# Editing a nanobody against a methyltransferase family protein

A proline, the second of a pair in a glycine-rich loop, is the landmark of this binding site, which also takes in several helices. The target is an isoprenylcysteine carboxylmethyltransferase family protein from Actinomycetes, and the binder is a 122-residue nanobody.

Target sequence: MRASVRSTSTRVLLVFPAIVTAEQAAARRRLRLRWTPLLVAGYLAYRLSGKYRLPRAGGPPGMSQGMPEKIVEEGPYALTRNPMYLGHLVFLTGLTLTTRSPLAAGIAGYHLSWFRERVRRDEQRLRDRFGDAYGDYCARVPRWLPGTPAR

Starting binder: ELQLVESGGGLVQAGGSLTVSCAASGFTDNIAASGWSRQAPGKERELVAGIRSDGRTYYADTVKGRFTISRDNAKNTLYLQMNSLKPEDTAMYYCARRVLPPDGYPFYETYWGQGTQVTVSG

Backbone model:
Amino acid sequence: MRASVRSTSTRVLLVFPAIVTAEQAAARRRLRLRWTPLLVAGYLAYRLSGKYRLPRAGGPPGMSQGMPEKIVEEGPYALTRNPMYLGHLVFLTGLTLTTRSPLAAGIAGYHLSWFRERVRRDEQRLRDRFGDAYGDYCARVPRWLPGTPAR
Amino acid sequence: ELQLVESGGGLVQAGGSLTVSCAASGFTDNIAASGWSRQAPGKERELVAGIRSDGRTYYADTVKGRFTISRDNAKNTLYLQMNSLKPEDTAMYYCARRVLPPDGYPFYETYWGQGTQVTVSG
């Protein structure tokens, strides 16, 4: 298990907000609180989607390491294939808009690229594992934004 | 990292009972499922009992009615109560936990303990 996988949510949801908040305090800049609902929405999308998938992602403990037994296609996963990663990006967008910080914008841009590449690799592994079942899911549910064409 | 330590194995006579336990330390959030597997000499490791995060349980047919899996979330400890033990239950018993990484990575990671020996004499 790579430290980057487990630490990504800690960095995005705790560490970077703390750093950006310290930057804002040092610059004596006030927060644009009208954007805080976006922070909340991103966090909730992340947390609620994670709690939804945890009991639904597999059957009995299998002998294969690292492979899900089943694709979760329902609940938040019926709206987008990547609700947890999207939650991170929505949160970082909210942080950027709330703080107007160039540092926060840079963090958001970096993570947009990072998550796009991460999803591309994850999807290839899921296609290799599940074949047509994953392909059918991709035909019905968009990768990122709800309501956009599925691919 | 999640670390797992089994204990409670030993020698027991046929018909006897034994409880093995598995303490988890480190990162214990996002455990999707936990279970016990066993491996007898010359055989492949087999799943004996499992428990999902929602409480649903699984038992292999060879142990159903005799073994009970349970957990204590406050102590982060998984238990296997083994009753009516038979010589064919002799094996190394391994604890496993399946973790779904918290950032949304779609693959489970499975952590195994070192194992605890259970020997049932006839």
């Amino acid at each position: 298990m790579r430290a980057s996988v487990r630490s990504t949510s800690t960095r995005v949801l705790l560490v970077f907000p703390a750093i950006v908040t310290a930057e804002q305090a040092a610059a004596r800049r006030r927060l644009r609180l009208r954007w805080t609902p976006l922070l909340v929405a991103g966090y909730l999308a992340y947390r609620l989607s994670g709690k939804y998938r945890l009991p639904r992602a597999g059957g009995p403990p299998g002998m294969s390491q690292g492979m899900p037994e089943k694709i979760v296609e329902e609940g938040p996963y019926a709206l987008t294939r990547n609700p947890m990663y999207l939650g991170h990006l929505v949160f970082l967008t909210g942080l950027t808009l709330t703080t107007r910080s160039p540092l926060a914008a840079g963090i958001a841009g970096y993570h947009l690229s990072w998550f796009r590449e991460r999803v591309r690799r994850d999807e290839q592994r899921l296609r290799d594992r599940f074949g047509d079942a994953y392909g059918d899911y991709c035909a019905r549910v968009p990768r990122w934004l709800p309501g956009t064409p599925a691919r | 990292e999640l670390q797992l330590v089994e204990s409670g194995g030993g020698l027991v006579q046929a018909g006897g009972s034994l409880t093995v336990s598995c303490a988890a330390s480190g990162f214990t959030d996002n455990i999707a499922a936990s279970g016990w597997s066993r491996q007898a000499p010359g055989k492949e490791r087999e799943l004996v009992a499992g428990i999902r995060s929602d409480g649903r349980t699984y038992y292999a047919d060879t142990v159903k009615g005799r073994f009970t899996i349970s957990r204590d979330n406050a102590k982060n400890t998984l238990y296997l109560q083994m009753n009516s033990l038979k010589p064919e239950d002799t094996a190394m018993y391994y604890c496993a936990r399946r973790v779904l990484p918290p950032d949304g990575y779609p693959f489970y990671e499975t952590y195994w303990g070192q194992g605890t020996q259970v020997t049932v004499s006839g």

All structures and binding effects here are computed by a model rather than measured. Numbering runs sequentially along each chain, without an antibody scheme, and CDR1 to CDR3 are the binder's variable loops. Each trial edits the current lead, the best design so far.

1. The starting binder cannot be placed reliably on the target, so the contacts of its CDR2 residue R52 are unknown. Should we expect R52→L to boost binding? Result: Yes, a boost is predicted, and the edit is kept. L52 rests against target G59. A compact nonpolar side chain probably suits this bare stretch of backbone better than a long, charged one.

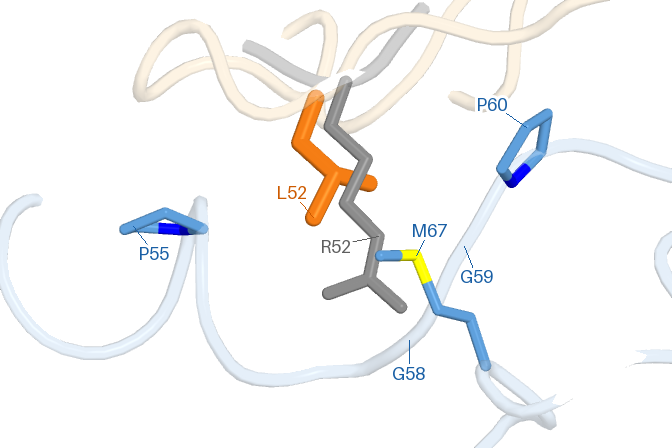
R52→L, with the old side chain in gray, the new one in orange and target residues, including G59 and P60, in blue. Here and below, any dashes link polar atoms that lie close in one sampled model; the text counts only contacts that most of the models share.

2. In CDR3, binder F107 lies against target R125, L126 and R129. Is the F107→V variant predicted to bind more tightly or more loosely than the current lead? Result: Neither; predicted affinity is about the same, and F107 stays. V107 reaches only R125, which binder Y105 now also leans on. That added packing may offset the lost ring.

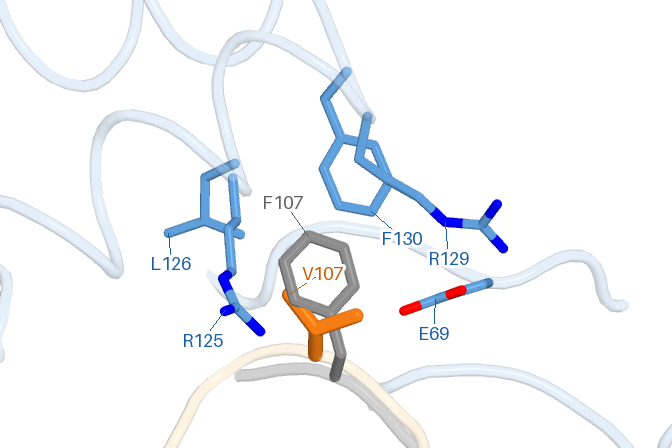
F107→V beside target R125, L126 and R129.

3. Binder T110, in CDR3, sits against the landmark proline, target P61. Is the T110→D variant modelled as a stronger or weaker binder than the current lead? Result: Stronger in the model, so the edit carries forward. D110 still meets P61, while binder W112 gains target G62 and binder A33 leaves target P60. Aspartate shows no charged partner, so the benefit may come from a small change in seating.

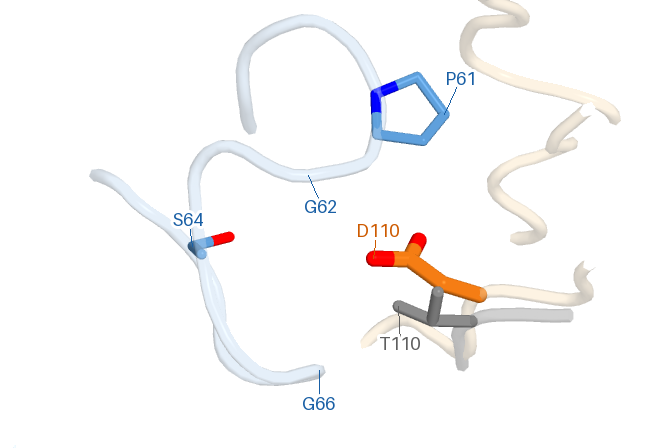
T110→D near target P61 and G62.

4. In CDR3, binder Y105 touches target D122 and hydrogen-bonds to R125 and, through its own backbone, to R53 and Y85. Binder Y108 lies along target G66, M67 and P68, hydrogen-bonding to S64 and the M67 backbone. Is Y105→L/Y108→N likely to reinforce the interaction? Result: No, it is likely to be badly undermined, and the current lead stands. The variant has no dependable placement. Losing two aromatic rings is a plausible cause, but their effects cannot be separated.

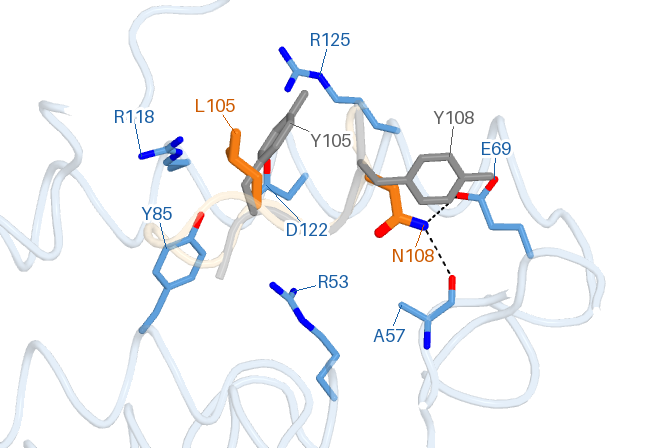
Y105→L/Y108→N with target R53, Y85, D122 and R125.

5. In CDR3, binder L100 touches target R53 and L54, while binder F107 now meets target M67, P68, R125 and L126. Should we expect L100→W/F107→Y to boost binding? Result: Yes, a boost is likely, and both edits are kept. W100 hydrogen-bonds to the backbone of R53 and L54 and extends its packing to target A57 and V72. Y107 hydrogen-bonds to target E69 and rests on L126, R129 and F130. Binder R98 also gains target A57, though CDR2 loses contact with target P55. Both new rings combine packing with hydrogen bonding, and this trial alone cannot divide the credit.

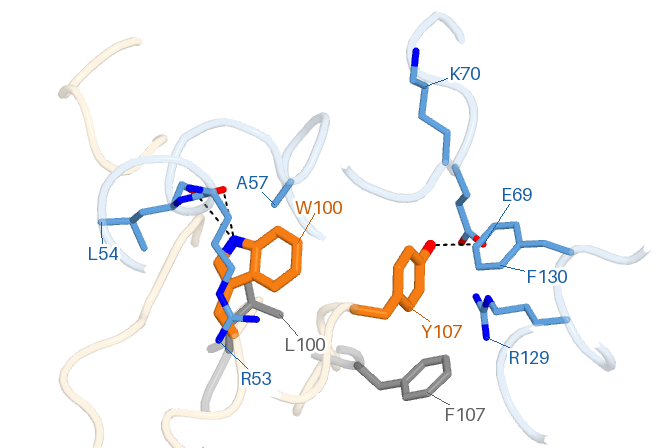
L100→W/F107→Y among target R53, L54, A57, E69, R129 and F130.

6. Binder R98, in CDR3, hydrogen-bonds to the backbone of target A57 and G59 and presses on A57 and P61. Is the R98→F variant predicted to be a tighter or looser binder than the current lead? Result: Much looser, by prediction, so R98 stays. The model finds no convincing way to seat the variant. Phenylalanine's side chain cannot donate hydrogen bonds, which probably costs the binder its hold on the loop's exposed backbone.

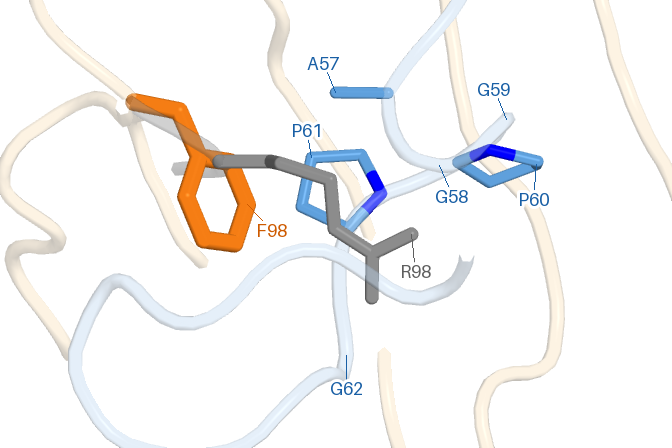
R98→F beside the target loop from A57 to G62.

7. Binder Y107 hydrogen-bonds to target E69 and covers L126, R129 and F130. Is the Y107→P variant expected to be a stronger or weaker binder than the current lead? Result: Far weaker in the model, and the edit is dropped. No reliable complex emerges. Since valine was tolerated here in an earlier lead, ring loss may be only part of the reason; proline also restricts the backbone and could distort CDR3.

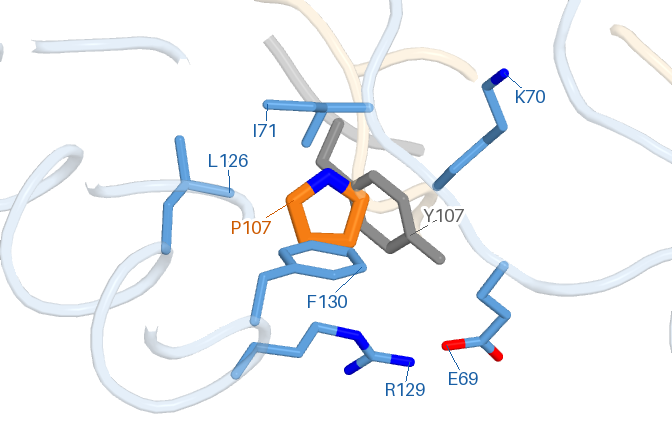
Y107→P, laid onto the earlier design's pose, with target E69, L126, R129 and F130.

8. In CDR1, binder I31 only grazes target L54. Is the interaction likely to be reinforced by I31→W? Result: No, it is likely to be severely undermined, and I31 stays. W31 makes the same faint contact, so the contacts do not explain the drop.

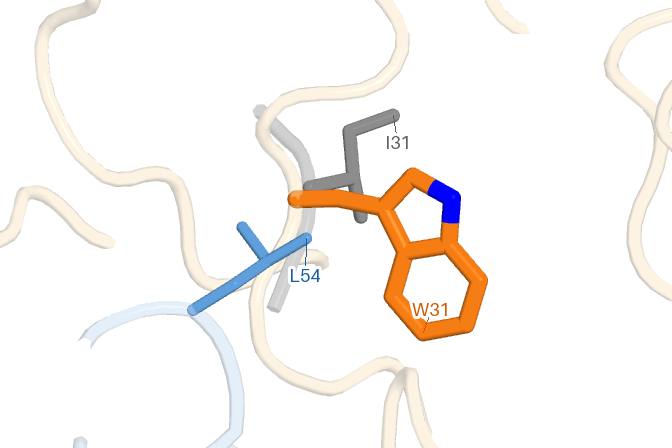
I31→W near target L54.

9. Binder W100 spans target R53, L54, A57 and V72, hydrogen-bonding to the backbone of the first two. Should we expect W100→L to boost binding? Result: No, expect a steep decline; W100 is retained. Leucine still touches R53 and L54 but loses the hydrogen bonds and the reach to A57 and V72. Binder R98 also leaves A57, and binder Y107 leaves target L126. Because Y107 is still present, this reversal isolates the value of tryptophan, whose broad ring and NH group appear to steady neighbouring contacts too.

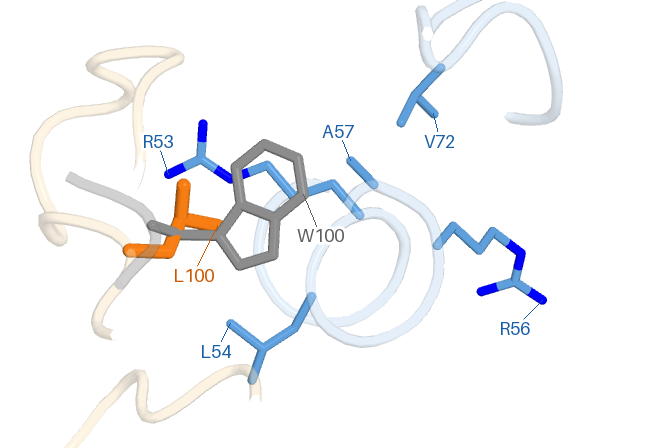
W100→L with target R53, L54, A57 and V72.

10. In the current lead, binder Y108 rests on target A57. Is the Y108→G variant computed to bind more tightly or more loosely? Result: Much more loosely, by prediction, so Y108 stays. G108 merely brushes target E69. Binder R98 loses its hydrogen bond to A57, and binder E109 its salt bridge to target R125. The tyrosine may brace CDR3 in a way that flexible glycine cannot.

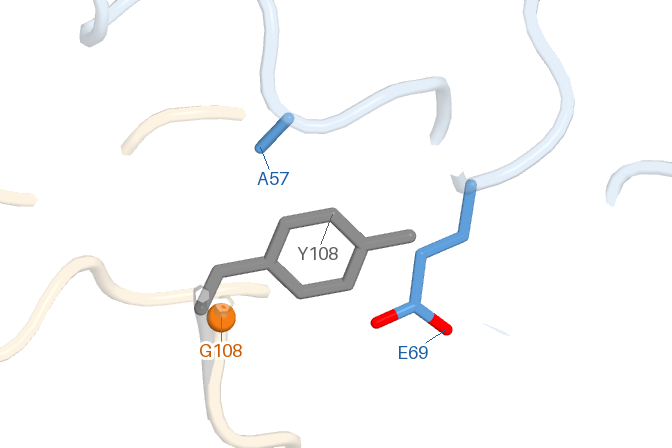
Y108→G with target A57 and E69.

11. The backbone of binder P102, in CDR3, hydrogen-bonds to target S9 and Y46. Is the P102→G variant modelled as a stronger or weaker binder than the current lead? Result: Far weaker, as modelled, and P102 stays. The G102 backbone bonds to target R53 instead, and binder D103 trades its salt bridge with target R118 for contacts with S9, M84 and H88. Proline's stiffness probably keeps this turn aligned with its partners.

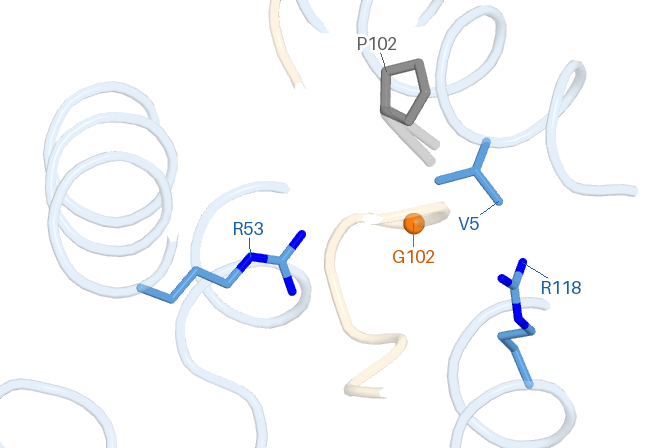
P102→G, with the old binder laid onto the new pose, near target V5, R53 and R118.

12. In the same turn, the backbone of binder P101 hydrogen-bonds to target R53, and binder D103 pairs with target R118. Is P101→Q/D103→F likely to reinforce the interaction? Result: No, a large loss is predicted, and neither edit is kept. The binder shifts, leaving Q101 without a steady partner, while F103 lies among target M1, A3, S9, T10, L13 and L14. This new packing does not rescue the design. Lost stiffness, the lost charge pair or both could be responsible.

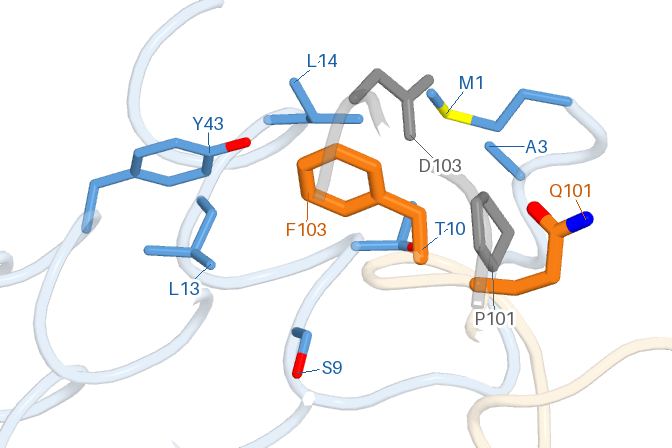
P101→Q/D103→F, with the old binder laid onto the new pose, near target M1, A3, S9, T10, L13 and L14.

13. Binder S34, in CDR1, skims target P60 and P61, and binder D110 sits on P61. Should we expect S34→Y/D110→E to boost binding? Result: No, expect a sharp decline; the current lead is unchanged. Both new residues keep the old contacts, but binder Y107 loses target L126 and binder E109 loses its salt bridge to target R125. Extra bulk near the prolines may disturb the fit, though neither edit can be singled out.

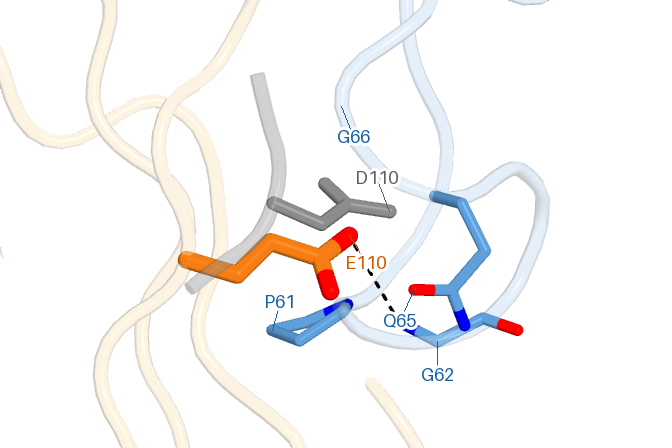
D110→E near target P61, G62, Q65 and G66.

14. Binder D110 has target P61 as its packing partner. Is the D110→I variant predicted to be a tighter or looser binder than the current lead? Result: Far looser, by prediction, so D110 stays. The binder shifts, with I110 moving to target M63, S64 and Q65, and binder A96 leaving P61. Isoleucine and threonine both branch near the backbone and both fare worse than aspartate, suggesting that its shape or charge helps seat the binder.

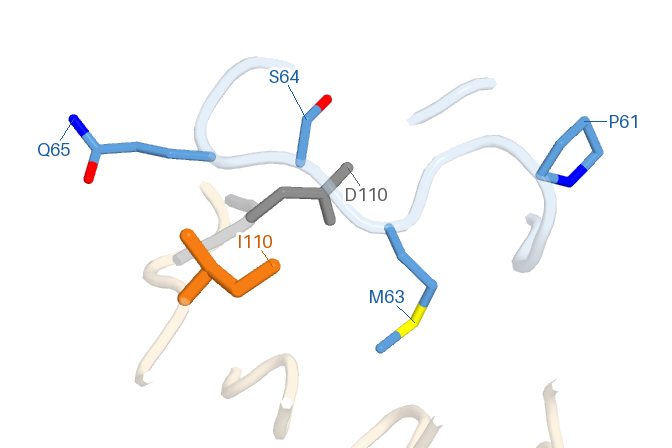
D110→I with target P61, M63, S64 and Q65.

15. In CDR2, binder G50 makes only slight contact with target P60. Is the G50→F variant expected to be a stronger or weaker binder than the current lead? Result: Much weaker in the model, and G50 stays. F50 does settle on P60, but binder L52 and Y58 lose target G59 and M63, respectively. The ring probably acts as a wedge that holds its neighbours off the loop.

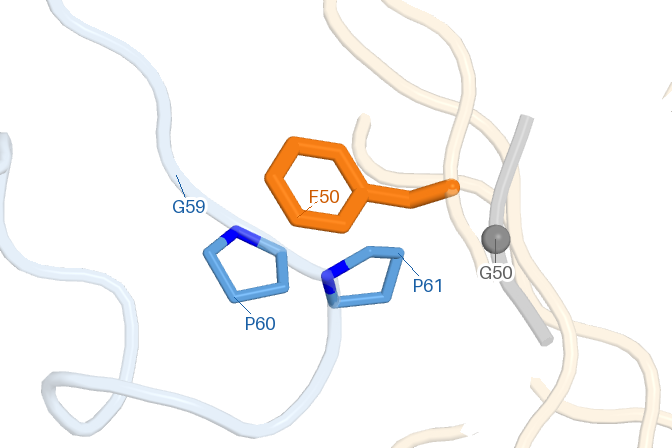
G50→F beside target G59, P60 and P61.

The best design overall comes from trial 5 and carries R52→L/L100→W/F107→Y/T110→D. Its predicted binding is far better than that of the start, although confidence in its modelled interface is only moderate.

Final binder: ELQLVESGGGLVQAGGSLTVSCAASGFTDNIAASGWSRQAPGKERELVAGILSDGRTYYADTVKGRFTISRDNAKNTLYLQMNSLKPEDTAMYYCARRVWPPDGYPYYEDYWGQGTQVTVSG

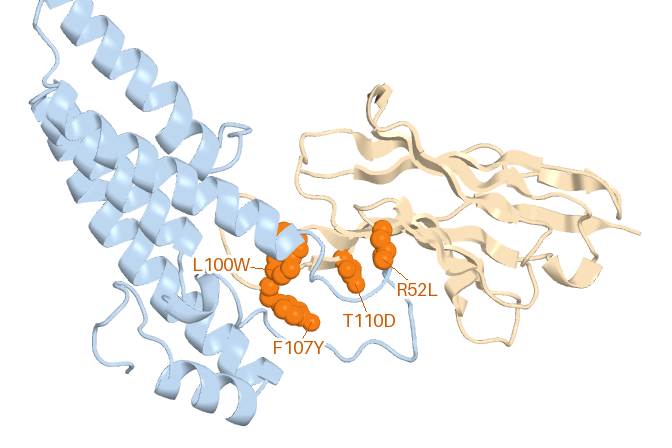
The whole final complex, with the target in pale blue, the binder in pale orange and side chains that differ from the start as orange spheres.

The predictions favor a binder whose CDR3 grips both the target's glycine-rich loop and the nearby helices. At the loop and just before it, they favor side chains that hydrogen-bond to target backbone: arginine at binder position 98 and tryptophan at 100. Leucine at 52, tyrosine at 108 and aspartate at 110 complete the fit against target G59, A57 and P61.

Toward the helices, they favor a stiff turn with proline at binder position 102, and the best design pairs its acidic D103 and E109 with target R118 and R125. Binder P101, D103 and Y105 are edited only in pairs, and E109 never, so their individual worth is less certain. Tyrosine fits position 107, but its advantage over phenylalanine is not isolated.

The predictions argue against bulky rings at binder positions 31 and 50, glycine at 102 or 108, proline at 107, phenylalanine at 98 and isoleucine at 110. On this target, new nonpolar packing appears to be a poor trade when it displaces the contacts that seat the binder.